Designing a nanobody against a tetratricopeptide repeat protein

The target is a tetratricopeptide repeat protein from Burkholderiaceae, possibly a single domain of it. The site lies mostly on helices, where nonpolar side chains sit among charged ones.

Target sequence: MESDRTYLDAYLNLGCLLSECGRYDDAIEVWCNALLENPDHHLLHFNLGVALEDSGRLEQALIAYRRSIELKHGFADAHFNAARIREELGQQTQAIRHYNAYRTLNRDG

Starting nanobody: DVQLVESGGGLVQPGGSLRLSCAASESLFNFLTMAWYRQGPGEQRELVAVIIDEEFKGYADSVKGRFTISRDNAKNMVYLLMSNLRPEDTAVYYCNRLGTGPWGQGTQVTVSS

Computed backbone of the complex, before any changes:
């Protein structure tokens, strides 16, 4: 019997290894297949964003990070990465909004 | 407000083909991940195909090799080309961005012998 958890773990391990080796398009394809099995998994959308960012697809990465945040509102890492892209694109107001969200989420409050 | 309108369904014989269309009310660049879902009567909606931008595609095992997802960002359209259709493909088909979200009316595909 096929297990969704088994496929998810394999996708996570393979996608991360491909990204670490700089094979970003291959990693994106792995994330695409993983999202087919787990469409609402915020970390998969985040990892897609990271691979898109590292491959130079900055606006697409922002969309993936936004989706990750929609799926888990308290996901500080997605805000941080989005802020860095907004800064790189010269969009300081939008970057500051993300940095403020990141700071708020990381406070020991 | 984003609206997604599905069309192209109909009645076909087993082994037949259909191309479903999904028209978006705004630029598809804002929808990095687009998908086709289907739902049979009394069943849960299931994901059958996903596309990331125009380059990366994934398919459920049940449709792999028979269905092809594509998109045309210039026309704000997403497509699902279905070939070698089977009775178990009978469902209402929906397009949406990947994940949960507002659903359109869908388009009915009926495959009968």
């Amino acid at each position: 019997m096929e297990s969704d958890r088994t496929y998810l773990d394999a996708y996570l391990n393979l996608g991360c290894l491909l990204s670490e080796c700089g094979r970003y398009d291959d990693a994106i394809e792995v994330w695409c297949n993983a999202l087919l099995e787990n469409p609402d998994h915020h970390l998969l959308h985040f990892n897609l964003g990271v691979a898109l960012e590292d491959s130079g697809r900055l606006e697409q990465a922002l969309i993936a990070y936004r989706r990750s945040i929609e799926l888990k509102h308290g996901f500080a890492d997605a805000h941080f990465n989005a802020a860095r892209i907004r800064e790189e694109l010269g969009q300081q107001t939008q970057a500051i909004r993300h940095y403020n969200a990141y700071r708020t989420l990381n406070r020991d409050g | 407000d984003v609206q997604l309108v599905e069309s192209g369904g109909g009645l076909v014989q087993p082994g037949g083909s259909l191309r479903l269309s999904c028209a978006a009310s705004e630029s598809l660049f804002n929808f990095l991940t687009m998908a086709w879902y289907r739902q049979g009567p009394g069943e849960q909606r299931e994901l059958v195909a996903v596309i990331i931008d125009e380059e990366f595609k994934g398919y459920a095992d049940s449709v792999k090799g028979r269905f092809t997802i594509s998109r045309d960002n210039a026309k704000n359209m997403v497509y699902l080309l279905m070939s070698n259709l089977r009775p178990e493909d009978t469902a209402v088909y929906y397009c949406n961005r990947l994940g949960t979200g507002p659903w359109g009316q869908g388009t009915q595909v009926t495959v009968s012998s």

Residues are numbered sequentially along each chain, without an antibody numbering scheme. Nothing here is measured in a laboratory: every structure is computed, and every effect is judged from the modelled interface. Each variant carries one mutation in the binder and is compared with the parent sequence, the best design so far.

1. Binder Lys57, in CDR2, only grazes target Cys32. Does K57I weaken binding? Prediction: no, binding looks unaffected. Isoleucine brushes the same cysteine, so this position probably contributes little with either side chain. Lys57 stays.

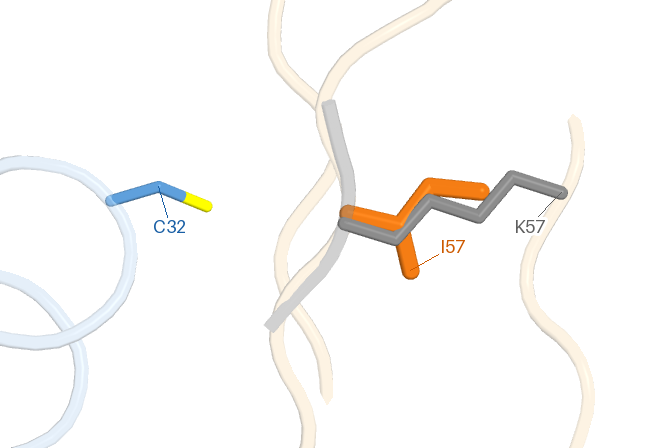
K57I beside target Cys32, with the old side chain gray, the new one orange and target residues blue. The close-ups each come from a single predicted structure, whose polar contacts are dashed; the description keeps to bonds found in a majority of the models.

2. Binder Phe56, also in CDR2, rests against target Asp25, Ile28, Glu29 and Cys32. After F56Y, does the binder attach better than before? Prediction: no, it attaches far less well. The model finds no reliable placement for the binder. Tyrosine adds only a hydroxyl, which may lack room or a hydrogen-bond partner here.

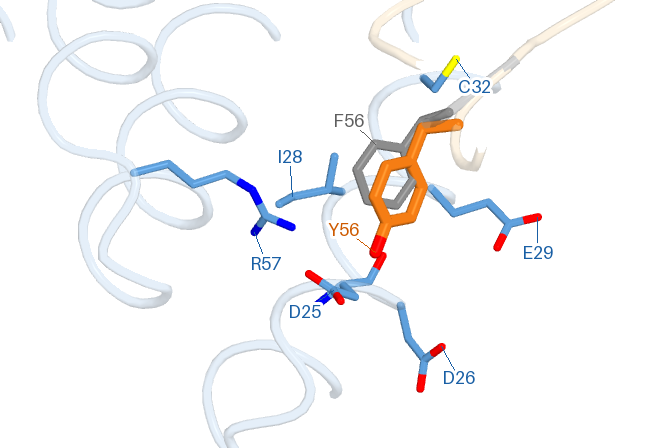
F56Y laid onto the parent's pose, near target Asp25, Ile28, Glu29 and Cys32.

3. F56P replaces that same ring, which covers target Ile28 and its neighbours. What happens to complex formation? Prediction: it is strongly disfavoured. No dependable pose emerges. Proline lacks the ring's reach and restricts the backbone, so it may both uncover the patch and distort CDR2.

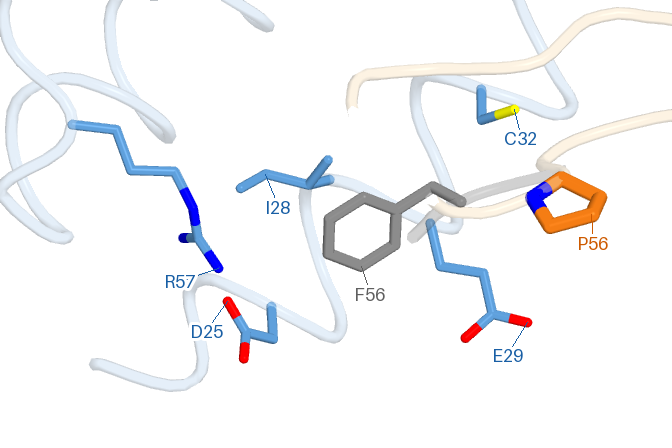
F56P laid onto the parent's pose, near target Ile28, Glu29 and Cys32.

4. F56M puts a flexible, nonpolar chain in place of the ring lying on target Ile28 and Cys32. Does this variant gain or lose affinity? Prediction: it loses a great deal. The binder's position becomes uncertain, suggesting that hydrophobicity alone cannot replace a flat, rigid surface.

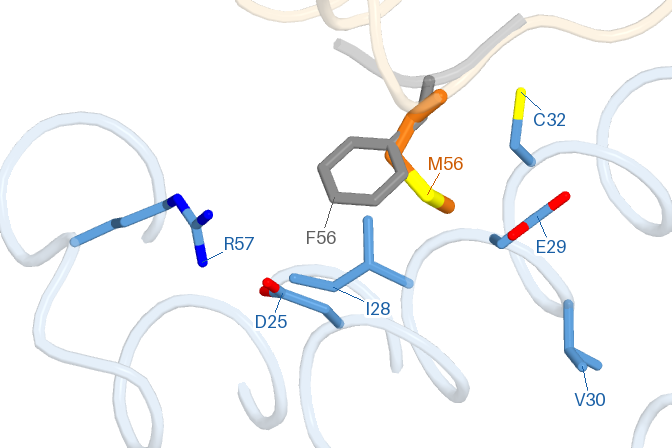
F56M laid onto the parent's pose, near target Ile28, Glu29 and Cys32.

5. Binder Gly58, in CDR2, lightly touches target Cys32, Asn33 and Leu36. Where does G58D land relative to the parent sequence? Prediction: far below it. The model cannot settle on an arrangement. Glycine probably allows a close approach to the helix, whereas aspartate pushes bulk and charge toward a largely nonpolar surface.

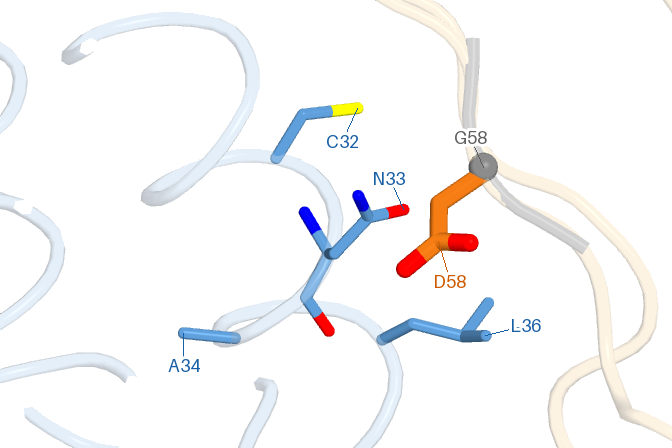
G58D laid onto the parent's pose, near target Cys32, Asn33 and Leu36.

6. F56S trades the binder's ring, spanning target Asp25, Ile28, Glu29 and Cys32, for a small polar group. Is that positive, negative or null for affinity? Prediction: strongly negative, most likely. There is no trustworthy pose, and serine is presumably too short to cover this patch.

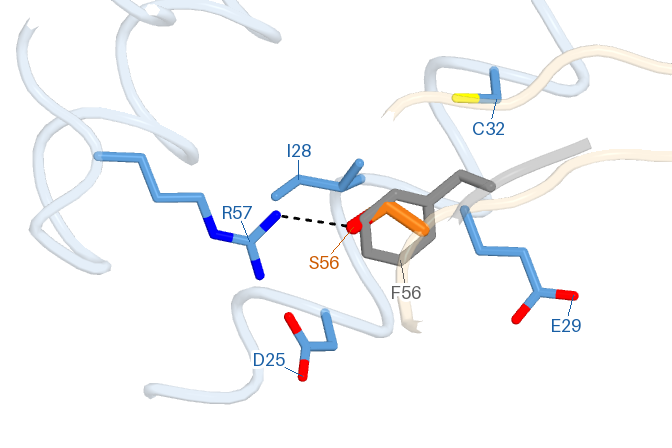
F56S with target Asp25, Ile28, Glu29 and Cys32.

7. Binder Thr33, in CDR1, makes glancing contact with target Leu48. Does T33S weaken binding? Prediction: yes, it does. The docking becomes uncertain. Serine lacks threonine's methyl group, which may help fill the space beside the leucine or steady the loop.

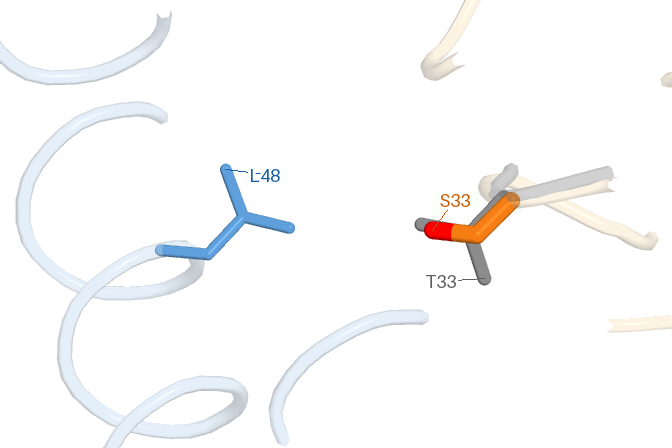
T33S beside target Leu48.

8. The binder's Phe56 lies against acidic target Asp25 and Glu29 as well as Ile28 and Cys32. After F56R, does the binder attach better? Prediction: no, it attaches much less well. No convincing complex forms in the model. Any attraction to the acids apparently cannot repay the loss of the ring's packing. The starting design remains the parent sequence.

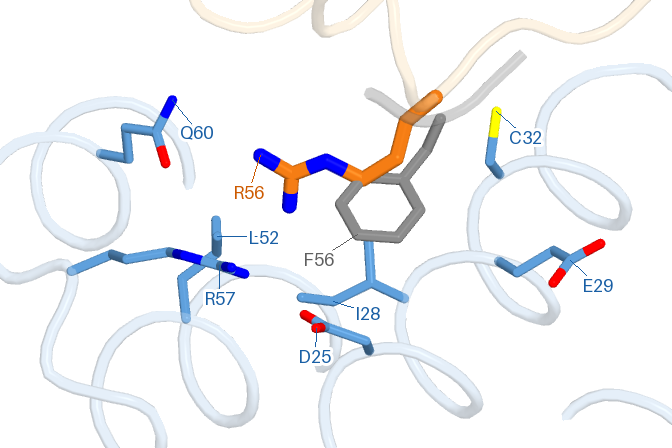
F56R with target Asp25, Ile28, Glu29 and Arg57.

9. Binder Val50, in CDR2, sits against target Leu36. What does V50I do to complex formation? Prediction: it is strongly favoured. Isoleucine keeps Leu36 and also reaches target Cys32 and Leu35. Its extra carbon probably fills a nonpolar gap while preserving valine's branched shape. This variant becomes the parent sequence.

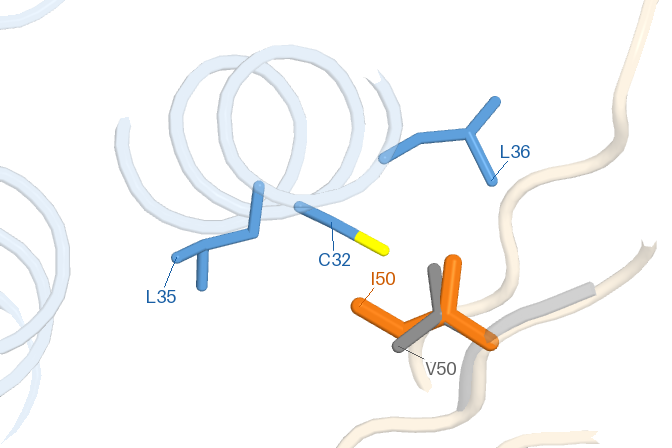
V50I with target Cys32, Leu35 and Leu36.

10. Binder Glu55, in CDR2, forms a salt bridge with target Arg57 while lying near the like-charged target Asp25. Does E55D gain or lose affinity? Prediction: it loses heavily. Aspartate holds no lasting contact with the target. Binder Phe56 now leans on Arg57, and binder Leu47 leaves target Pro39. The charge is unchanged, so the likely problem is a chain too short for the salt bridge.

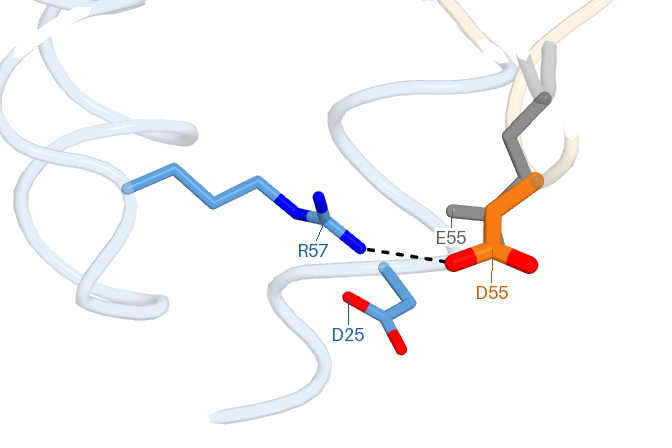
E55D with target Asp25 and Arg57.

11. Binder Asp53, in CDR2, lies against target Gln60 and hydrogen-bonds to it. Where does D53L land relative to the parent sequence? Prediction: on par. Leucine gives up the bond but nestles against target Arg57 and Gln60, and binder Glu55 is no longer close to target Asp25. These changes may offset one another. Asp53 stays.

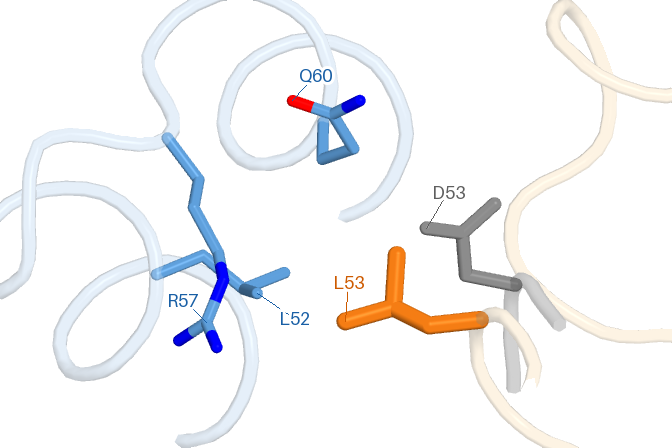
D53L with target Leu52, Arg57 and Gln60.

12. D53N removes the charge from that same partner of target Gln60. Is it positive, negative or null for affinity? Prediction: null, most likely. Asparagine keeps the hydrogen bond, though with less packing. Taken with the leucine result, this suggests that neither the charge nor the bond is essential. The parent sequence is unchanged.

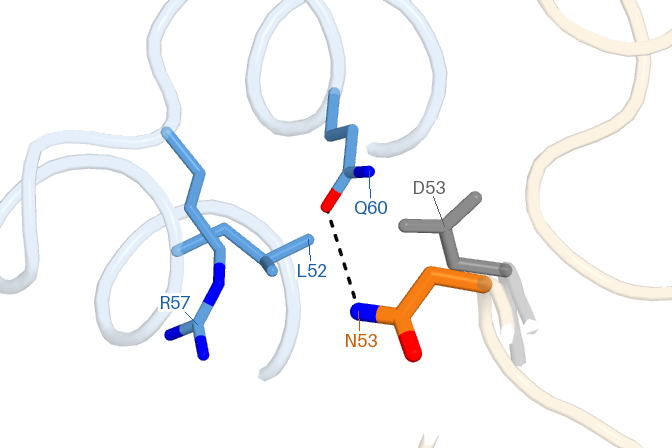
D53N with target Leu52, Arg57 and Gln60.

13. In the current parent sequence, binder Phe56 covers target Asp25, Ile28 and Glu29. Does F56L weaken binding? Prediction: yes, severely. Even with Ile50 present, the model offers no secure pose. Leucine is nonpolar but smaller and not flat, which again points to a need for phenylalanine's particular shape.

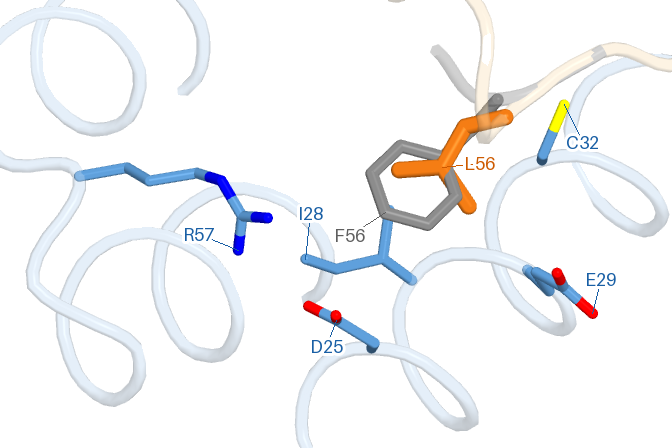
F56L laid onto the parent's pose, near target Asp25, Ile28 and Glu29.

14. T33I changes the binder threonine that skims target Leu48. Does the binder now attach better? Prediction: yes, it does. Isoleucine lightly touches target Leu35, His45 and Leu48. Meanwhile binder Leu47 leaves target Pro39, binder Ile52 leaves target Cys32, and binder Leu98 loses its backbone hydrogen bond to target Arg67, so the contacts alone do not account for the gain. Still, the order of serine, threonine and isoleucine suggests that nonpolar bulk helps here. T33I joins V50I in the parent sequence.

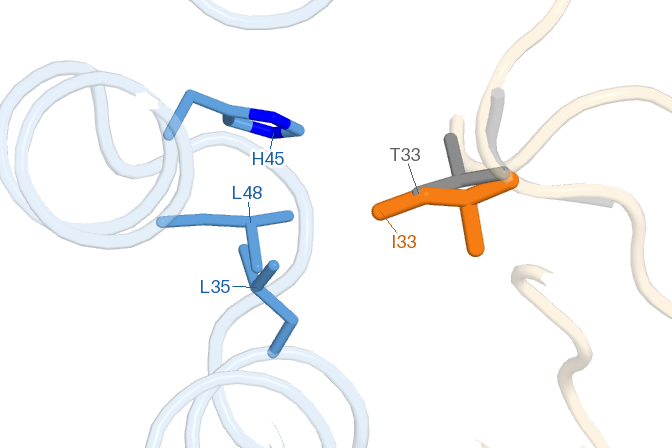
T33I with target Leu35, His45 and Leu48.

15. Binder Met34, in CDR1, has no persistent contact with the target. How does M34V affect complex formation? Prediction: it is strongly disfavoured. Valine makes no lasting contact either, while binder Ile52 regains target Cys32 and binder Leu98 regains its bond to target Arg67. The contacts do not explain the loss. This methionine usually points into a nanobody's core, so shortening it may unsettle the support for CDR1. Met34 stays.

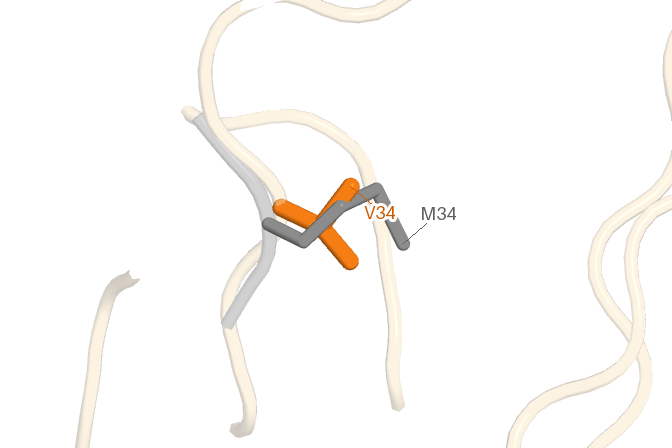
M34V, with no target residue near enough to be drawn.

16. Binder Phe29, in CDR1, presses against target Glu59 and Ile63. Does F29D gain or lose affinity? Prediction: it gains. Aspartate only brushes Ile63, but packing is added elsewhere: binder Ile50 with target Leu35, binder Ile52 with target Cys32, and binder Asp53 with target Gln60. Removing the bulky ring may let CDR2 seat more closely, although the roles of size and charge are not separated. The mutation is kept.

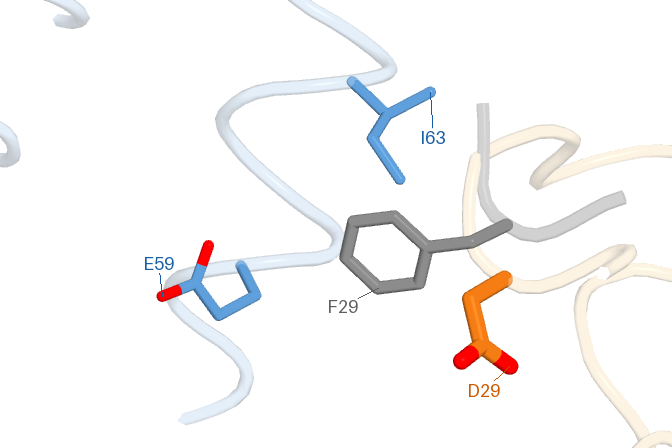
F29D with target Glu59 and Ile63.

The best design overall combines V50I, T33I and F29D. Its modelled interface is confident, and it is predicted to bind far better than the starting nanobody.

Final sequence: DVQLVESGGGLVQPGGSLRLSCAASESLDNFLIMAWYRQGPGEQRELVAIIIDEEFKGYADSVKGRFTISRDNAKNMVYLLMSNLRPEDTAVYYCNRLGTGPWGQGTQVTVSS

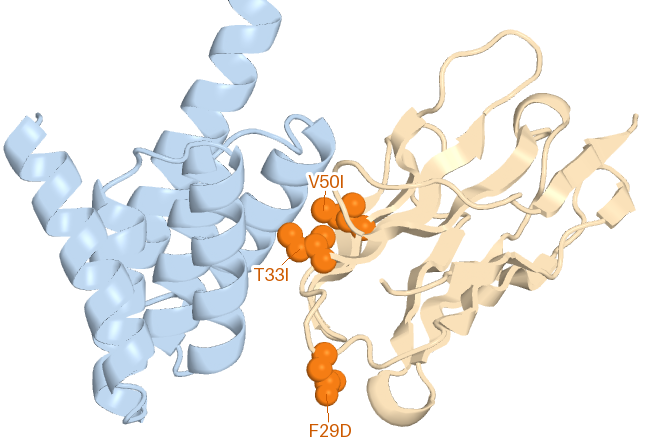
The final complex, with the target pale blue, the binder pale orange and the side chains that differ from the start as orange spheres.

So what does this target want from a binder? The predictions favour close nonpolar packing on its helices, led by CDR2. Binder position 56 needs phenylalanine, lying across target Asp25, Ile28, Glu29 and Arg57. Position 50 prefers isoleucine against target Cys32, Leu35 and Leu36, and position 33 prefers isoleucine near target Leu48. Position 55 does best with glutamate, long enough to pair with target Arg57.

Other modelled contacts go untested by mutation. Binder Leu32 meets target Gln60, Ile63 and Ala64; binder Ile52 meets target Cys32 and Leu48; framework Leu47 of the binder meets target Leu36; and binder Leu98, in CDR3, meets target Leu35 and Pro39. Binder Asn30 makes a backbone hydrogen bond with target Arg66.

The predictions leave some freedom at binder positions 53 and 57, and favour aspartate over phenylalanine at 29. They argue against replacing Phe56, even with tyrosine, putting aspartate at Gly58, or shortening Glu55, the side chain at 33, or Met34, which appears to matter without touching the target.